Researcher: What surface does the binder cover on this target, a competence protein from Gracilibacillus?

Modeller: Mainly a helix near the C-terminus of the sequence, which mixes greasy and polar side chains. Every structure and binding outcome here is a model's prediction, with no experiment behind it.

Researcher: The target is: MTTIYRITDKTLAILPKRDVHVRTEIIEMEQEIDHTSAPFQIIKENCIHYGANYEGRKKSVQHHLDFHQKTPIPMAVSKGLYAIPTESPHNYDCSWLFFHGIKDTFLQPDGLPAVRLINERILNIDISLYTLQTQYDRAGMCKVVFEQLDE

The starting 68-residue minibinder is: MEEELEELLRGMTAEEIAEYMAREGITNPNAIKLLRALFRLGYSPKAVDDILNKAKELAARERARRRQ

The two are predicted to dock like this:
Amino acid sequence: MTTIYRITDKTLAILPKRDVHVRTEIIEMEQEIDHTSAPFQIIKENCIHYGANYEGRKKSVQHHLDFHQKTPIPMAVSKGLYAIPTESPHNYDCSWLFFHGIKDTFLQPDGLPAVRLINERILNIDISLYTLQTQYDRAGMCKVVFEQLDE
Amino acid sequence: MEEELEELLRGMTAEEIAEYMAREGITNPNAIKLLRALFRLGYSPKAVDDILNKAKELAARERARRRQ
């Protein structure tokens, strides 16, 4: 039986795992959930659930903002769900963060880049702090633009 | 042209931009072009959101004034 995970405003991050059976760790506000589907599969299924496929949403962002690589995805504008890839979505190491779930980004004392989630969890993401901040800002731009389009 | 809009806005303060947006209306086609121009000028998403909120306040104030 295939379980379908539904992304909600409680969802903070969707992380890849390298395990035989579990492909994904989902971090919610108050719990962690293991899942058998890969992160990008979860994203694509939820894009459809919220009314348009991943590619259509990606093209809309590209049209309005010219973000062609690692494109943030307005998954559900009315619910404030903006999905942020840390790498190419086709890369097995790609994590997905949610704009509402990020408290800040910073360098740890050892120089490793990190994301602090709004539930105070700290995630080590193996990309530069500059890239993390850029992806966060890009998602913020998506939020501003797509909220205007809904008006 | 969007490049012409960018140059116009470059000469303005954030408050002047909010006043301009209120006068020109916050219609979807015009608002999106303004937002892109502000991002190209280097305004952060928070700064653009603040400008939008100020523009909405100014437009609401003008509508209330006209009813007097």

How do they meet?

Modeller: The binder's third helix sets Ile32, Leu35 and Phe39 against the target's stretch from Met141 to Leu149. Its fourth supplies Pro45, Leu52 and Lys56, which pairs with target Glu151. Each round mutates the incumbent, the best binder so far.

Researcher: Which way does Ile26Val shift affinity?

Modeller: Neither way; predicted affinity is about unchanged. Binder loop residue Ile26 grazes target Gln148, while valine makes a backbone hydrogen bond to it, with no evident benefit. The start remains the incumbent.

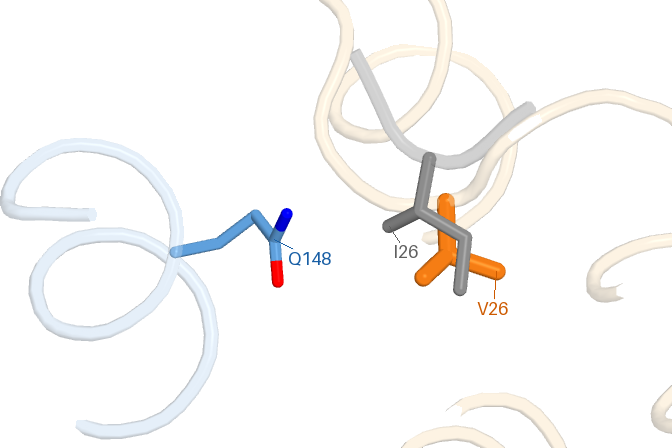
Ile26Val beside Gln148, with the old side chain gray, the new one orange and target residues blue. Each close-up shows one of several predicted models, with close polar atoms joined by dashes; the text follows the consensus of the predictions, so the two can differ.

Researcher: True or false: Pro45Tyr costs some binding.

Modeller: False; the predicted gain is large. Proline rests on target Asp137, Gly140 and Met141. Tyrosine keeps those, reaches Phe99 and Tyr136, and adds a backbone hydrogen bond to Asp137. Glycine has no side chain, so it plausibly leaves room for the ring to reach these aromatic neighbours. This becomes the incumbent.

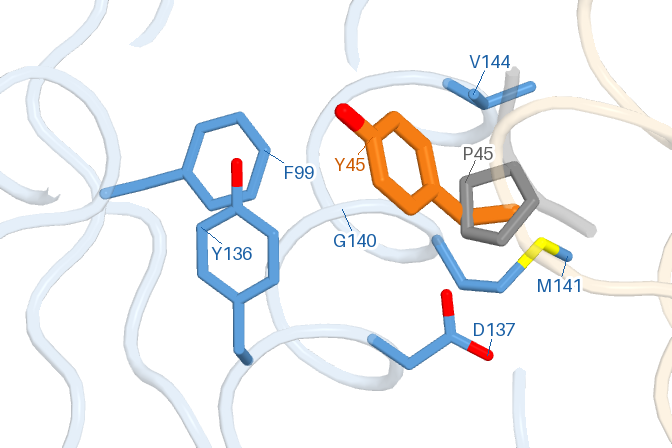
Pro45Tyr among target Phe99, Tyr136, Asp137, Gly140 and Met141.

Researcher: Would Gly11Lys, Ile26Val, Arg36Lys and Asp49Gln together bind less well?

Modeller: No, the prediction is better binding. In the binder's third helix, Arg36 hydrogen-bonds to the backbone of target His63 and His64; lysine instead forms a salt bridge with Asp66, still touching Leu65. Gln49 lies on Val144 as aspartate does, but avoids putting a charge against that greasy residue. Val26 bonds to Gln148, and position 11 makes no steady contact. Binder Tyr45 also trades its Asp137 hydrogen bond for one to Tyr136. No single mutation can take the credit, and all four enter the incumbent.

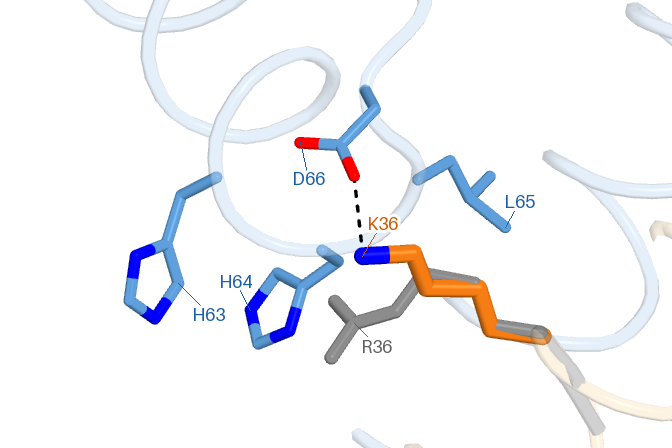
Arg36Lys beside target His63, His64, Leu65 and Asp66.

Researcher: Would Leu35Trp, Lys36Asp, Phe39Ser and Tyr45Phe hurt?

Modeller: Yes, they are predicted to hurt badly, and no reliable bound arrangement emerges. Aspartate could repel target Asp66, serine gives up the ring lying on Phe67 and Met141, phenylalanine lacks tyrosine's hydroxyl, and tryptophan may crowd the helix. Any could contribute.

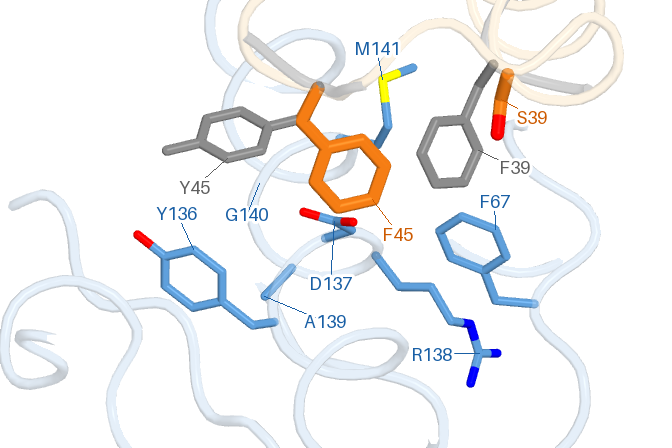
Tyr45Phe and Phe39Ser overlaid on the earlier pose, near target Phe67, Tyr136 and Met141.

Researcher: Should I expect a boost from Ile32Leu, Leu35Met, Phe39Leu and Leu52Gln?

Modeller: No, expect a steep decline. Leu39 keeps only target Met141, losing Phe67, Asp137 and Arg138, and Leu32 loses Val145. Met35 settles on Val144 and Gln148, and Gln52 hydrogen-bonds to Gln148, but these apparently cannot make up for the thinner packing.

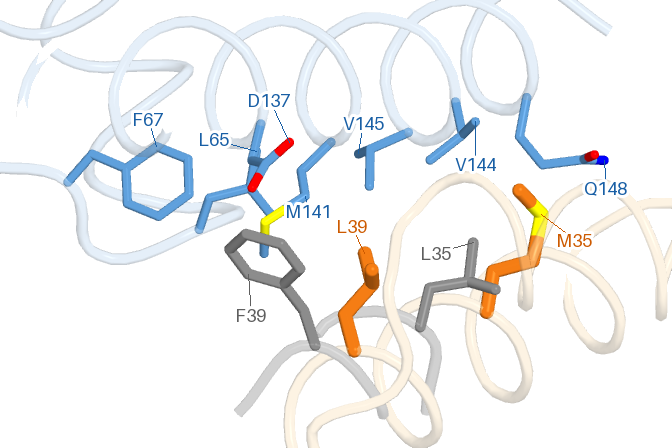
Phe39Leu and Leu35Met near target Phe67, Met141, Val144 and Gln148.

Researcher: Where does Ile32Val alone move affinity?

Modeller: Probably nowhere. The smaller branched side chain leaves target Gln148 but still covers Val145 and Leu149, while binder Asn28 gains hydrogen bonds to Gln148. The incumbent keeps isoleucine.

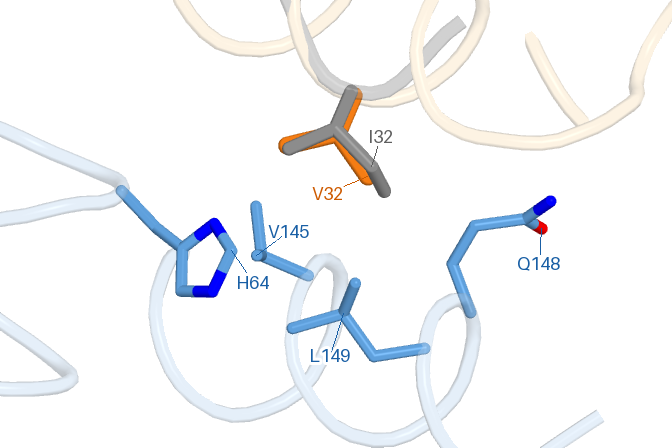
Ile32Val beside target Val145, Gln148 and Leu149.

Researcher: True or false: Leu35Met, Lys36Leu, Phe39Gln and Tyr45Phe cost binding.

Modeller: True; the predicted loss is large, and the binder cannot be placed with confidence. Leucine cannot pair with target Asp66, glutamine replaces an interface ring with a polar group, and the hydroxyl at 45 goes too. Their effects cannot be separated.

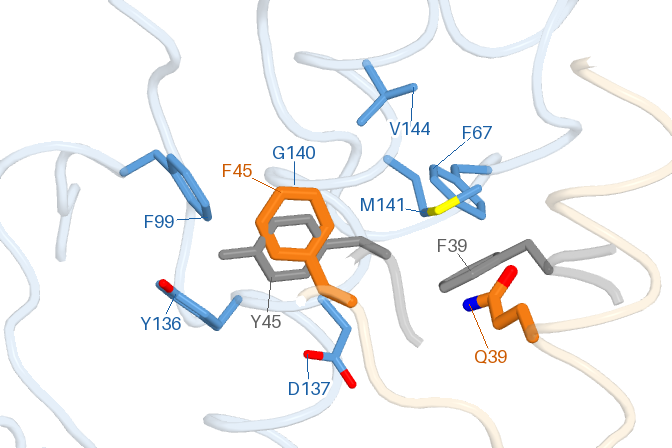
Tyr45Phe and Phe39Gln near target Phe67, Phe99, Tyr136 and Met141.

Researcher: Would Val26Thr, Leu35Gln, Val48Ala and Leu52Glu bind less well?

Modeller: Yes, much less well in the model. Thr26 and Glu52 lose hold of target Gln148, Ala48 no longer reaches Met141, and binder Ile32 comes off Val145 and Leu149. Gln35 does rest on Val144, but the helix probably misses its hydrophobic cover.

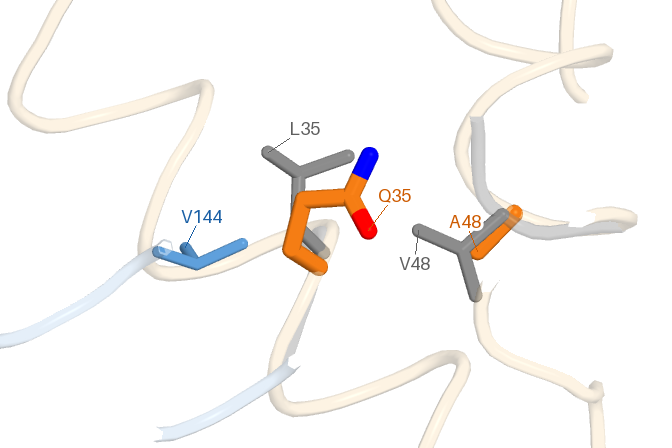
Leu35Gln and Val48Ala near target Val144, with the old binder overlaid on the new pose.

Researcher: Would Leu35Glu, Lys36Arg, Tyr45Val and Leu52Val hurt?

Modeller: Yes, severely, by prediction, and the docking becomes uncertain. Valine is likely too short to span target Phe99 and Tyr136 as tyrosine does, and Glu35 would bring charge toward Met141, Val144 and Val145.

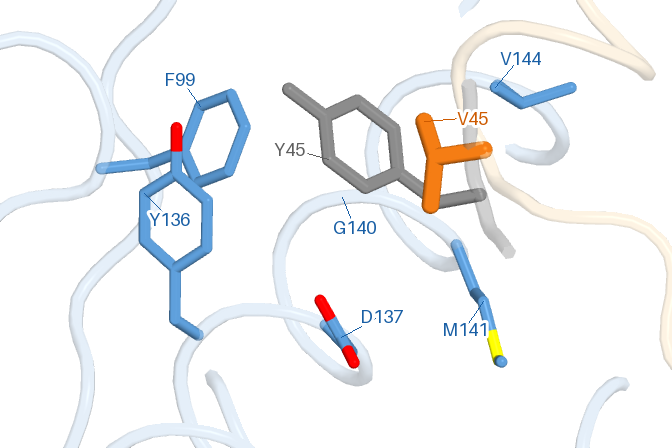
Tyr45Val near target Phe99, Tyr136, Gly140 and Met141.

Researcher: Should Val26Ile, Arg40Lys, Leu41Ile and Tyr45Pro boost binding?

Modeller: No, expect a sharp fall. Ile26 keeps the backbone bond to target Gln148, and positions 40 and 41 have no lasting target contact. Proline loses Phe99, Tyr136 and Met141, making it the likeliest cause.

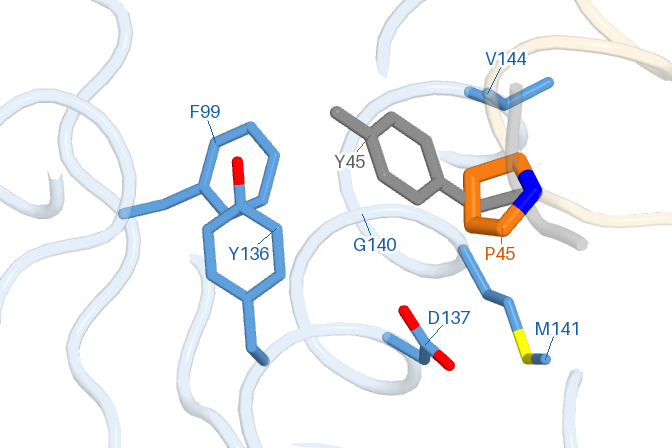
Tyr45Pro near target Phe99, Tyr136, Asp137 and Gly140.

Researcher: Which way does Leu9Phe send affinity?

Modeller: Downward, in the prediction. Neither residue, in the binder's first helix, steadily touches the target. Binder Leu52 loses target Gln148, so the ring may disturb the binder's own packing, but the contacts leave the cause unclear.

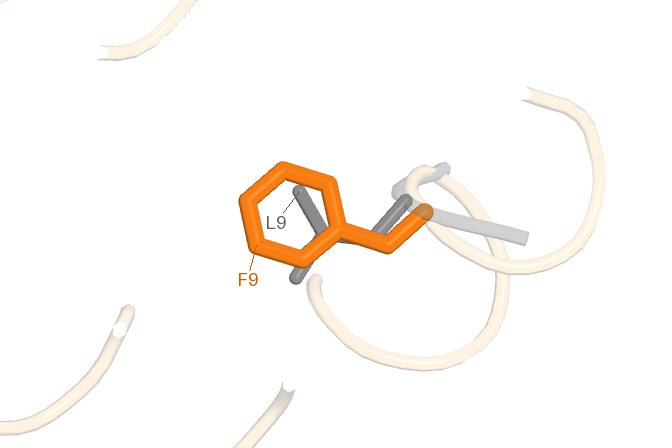
Leu9Phe, with no target residue close enough to draw.

Researcher: True or false: Glu24Gln costs binding.

Modeller: False; modelled binding is retained. This removes a charge in the binder's second helix, where neither side chain engages the target. The incumbent stands.

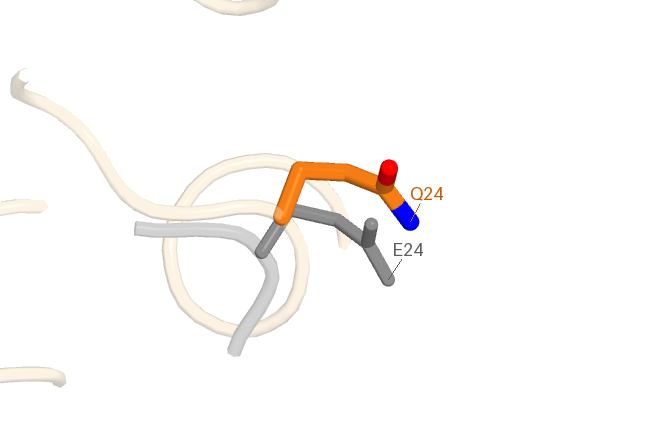
Glu24Gln, with no target residue within drawing range.

Researcher: Would Val48Leu bind less well?

Modeller: Yes, it is predicted to bind far less well. Valine, in the binder's fourth helix, sits against target Met141, whereas leucine only brushes it. Nearby, binder Tyr45 loses both packing and hydrogen bonding with Tyr136 and picks up Val144. The longer side chain seems to dislodge that ring, so shape matters even among hydrophobic residues.

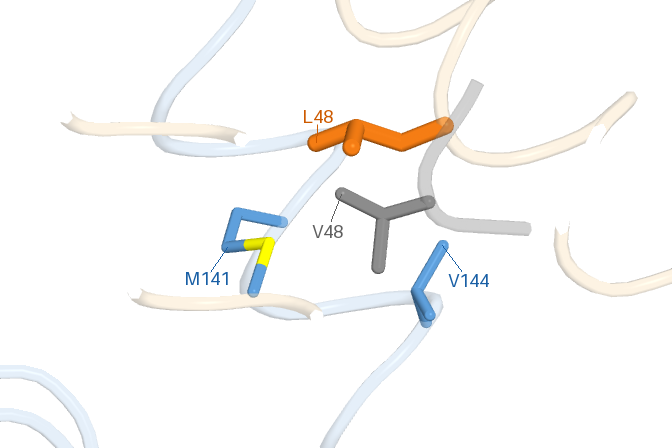
Val48Leu beside target Met141 and Val144.

Researcher: Would Lys33Ile, Lys36Arg, Tyr45Pro and Gln49Ser hurt?

Modeller: Yes, the computed loss is heavy. Position 33 stays clear of the target, but Arg36 gives up the Asp66 salt bridge, Pro45 misses Phe99 and Tyr136, and Ser49 hardly reaches Val144. Binder Phe39 also leaves Phe67 and Asp137, so several supports go together.

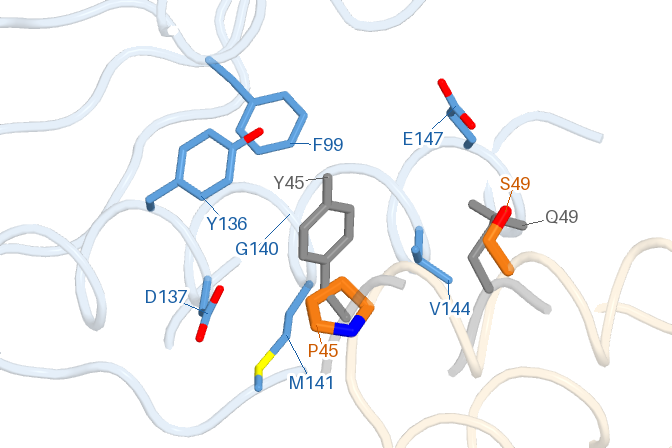
Tyr45Pro and Gln49Ser near target Phe99, Tyr136 and Val144.

Researcher: Should I expect a boost from Arg40Lys alone?

Modeller: No, expect little change. This third-helix position keeps its charge and still makes no steady target contact, which suggests it is not behind the earlier fall alongside Tyr45Pro. The incumbent keeps arginine.

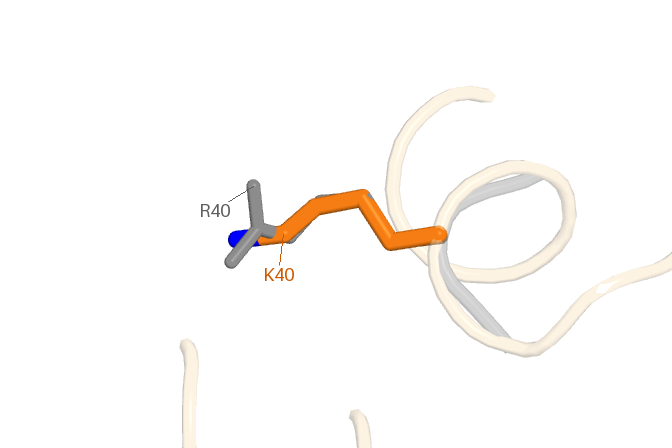
Arg40Lys, with no target residue near enough to show.

Researcher: How do Thr27Ile, Leu35Phe, Lys36Phe and Phe39His shift affinity?

Modeller: Likely far downward, with no trustworthy placement of the binder. Phe36 cannot form the salt bridge to target Asp66, and histidine is a smaller, more polar partner for Phe67 and Met141. Extra rings evidently do not guarantee a fit.

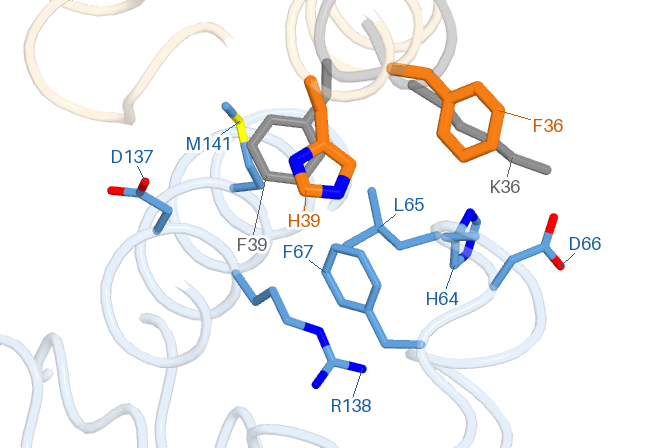
Lys36Phe and Phe39His near target Leu65, Asp66, Phe67 and Met141.

Researcher: True or false: Val26Ile, Lys36Arg, Tyr45Pro and Gln49Asp cost binding.

Modeller: True; much predicted binding is lost, and the pose is uncertain. These restore the starting residues at four interface positions, so undoing the tyrosine's gain probably explains much of it.

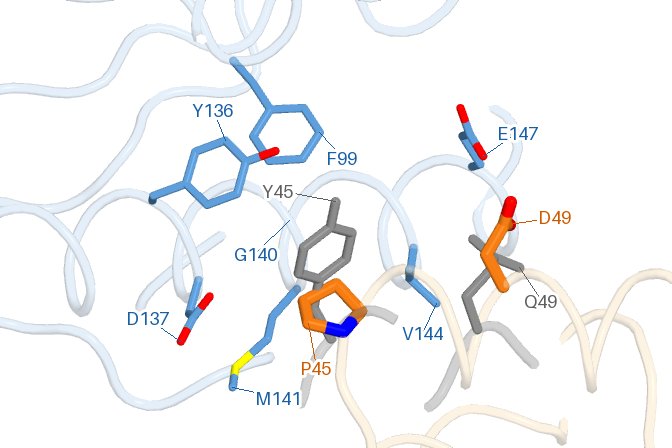
Tyr45Pro and Gln49Asp near target Phe99, Tyr136, Val144 and Glu147.

Researcher: Would Val26Thr, Thr27Tyr, Phe39Ile and Leu52Lys bind less well?

Modeller: Yes, far less well in the model, and the binder shifts. Ile39 touches target Leu65 and Met141 but loses Phe67, Asp137 and Arg138. Thr26 and Lys52 only skim Gln148, Tyr27 finds no partner, and binder Lys36 loses its salt bridge. Tyr45 alone apparently cannot hold the interface.

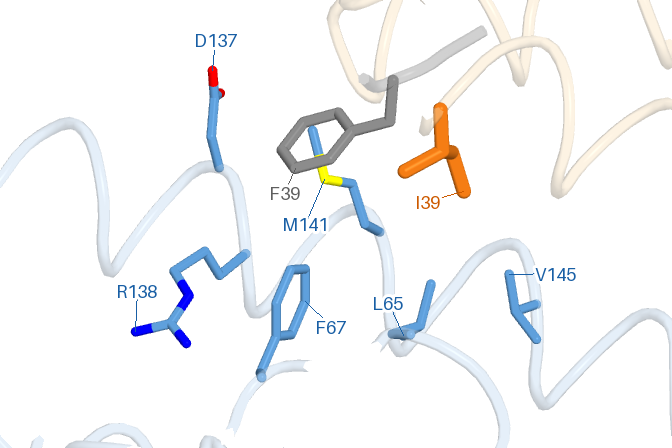
Phe39Ile near target Leu65, Phe67, Arg138 and Met141.

Researcher: Would Lys36Arg, Tyr45Pro, Glu57Phe and Arg66Gln hurt?

Modeller: Yes, they are predicted to hurt greatly. Binder positions 57 and 66 lie outside the interface. Pro45 retains only target Gly140, Arg36 merely grazes His64, and binder Phe39 again leaves Phe67, which points to the mutations at 36 and 45.

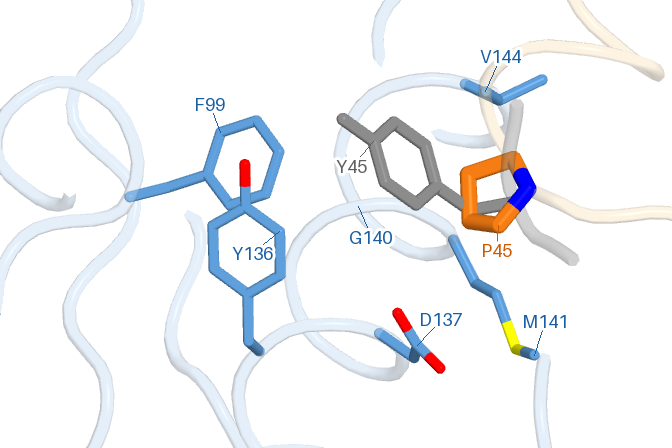
Tyr45Pro near target Phe99, Tyr136, Gly140 and Met141.

Researcher: Which design comes out best?

Modeller: The third round's, carrying Gly11Lys, Ile26Val, Arg36Lys, Pro45Tyr and Asp49Gln. It is predicted to bind far better than the start, with a confidently modelled interface.

Its sequence is: MEEELEELLRKMTAEEIAEYMAREGVTNPNAIKLLKALFRLGYSYKAVQDILNKAKELAARERARRRQ

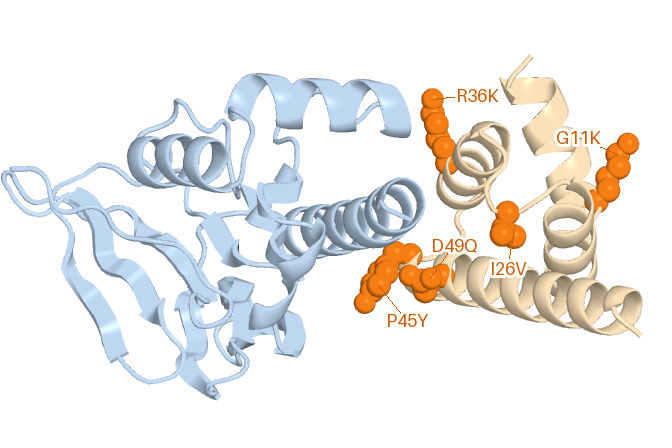
The final complex, target pale blue and binder pale orange, with side chains that differ from the start as orange spheres.

Researcher: What does this target want from a binder?

Modeller: The predictions most clearly favor tyrosine at binder position 45, lying over target Gly140 and reaching Phe99 and Tyr136, and compact valine at 48 against Met141. They favor isoleucine or valine at 32, over Val145 and Leu149. Less certainly, since these change only in groups, they favor phenylalanine at 39 by Phe67 and Met141, lysine at 36 opposite Asp66, glutamine at 49 on Val144, and leucine at 35 and 52. Lys56 pairs with Glu151 but is never varied.

They argue against proline at 45, leucine at 48 and phenylalanine at 9, and more tentatively against shrinking the ring at 39 or putting charged and polar residues in place of the hydrophobic ones facing the target's helix.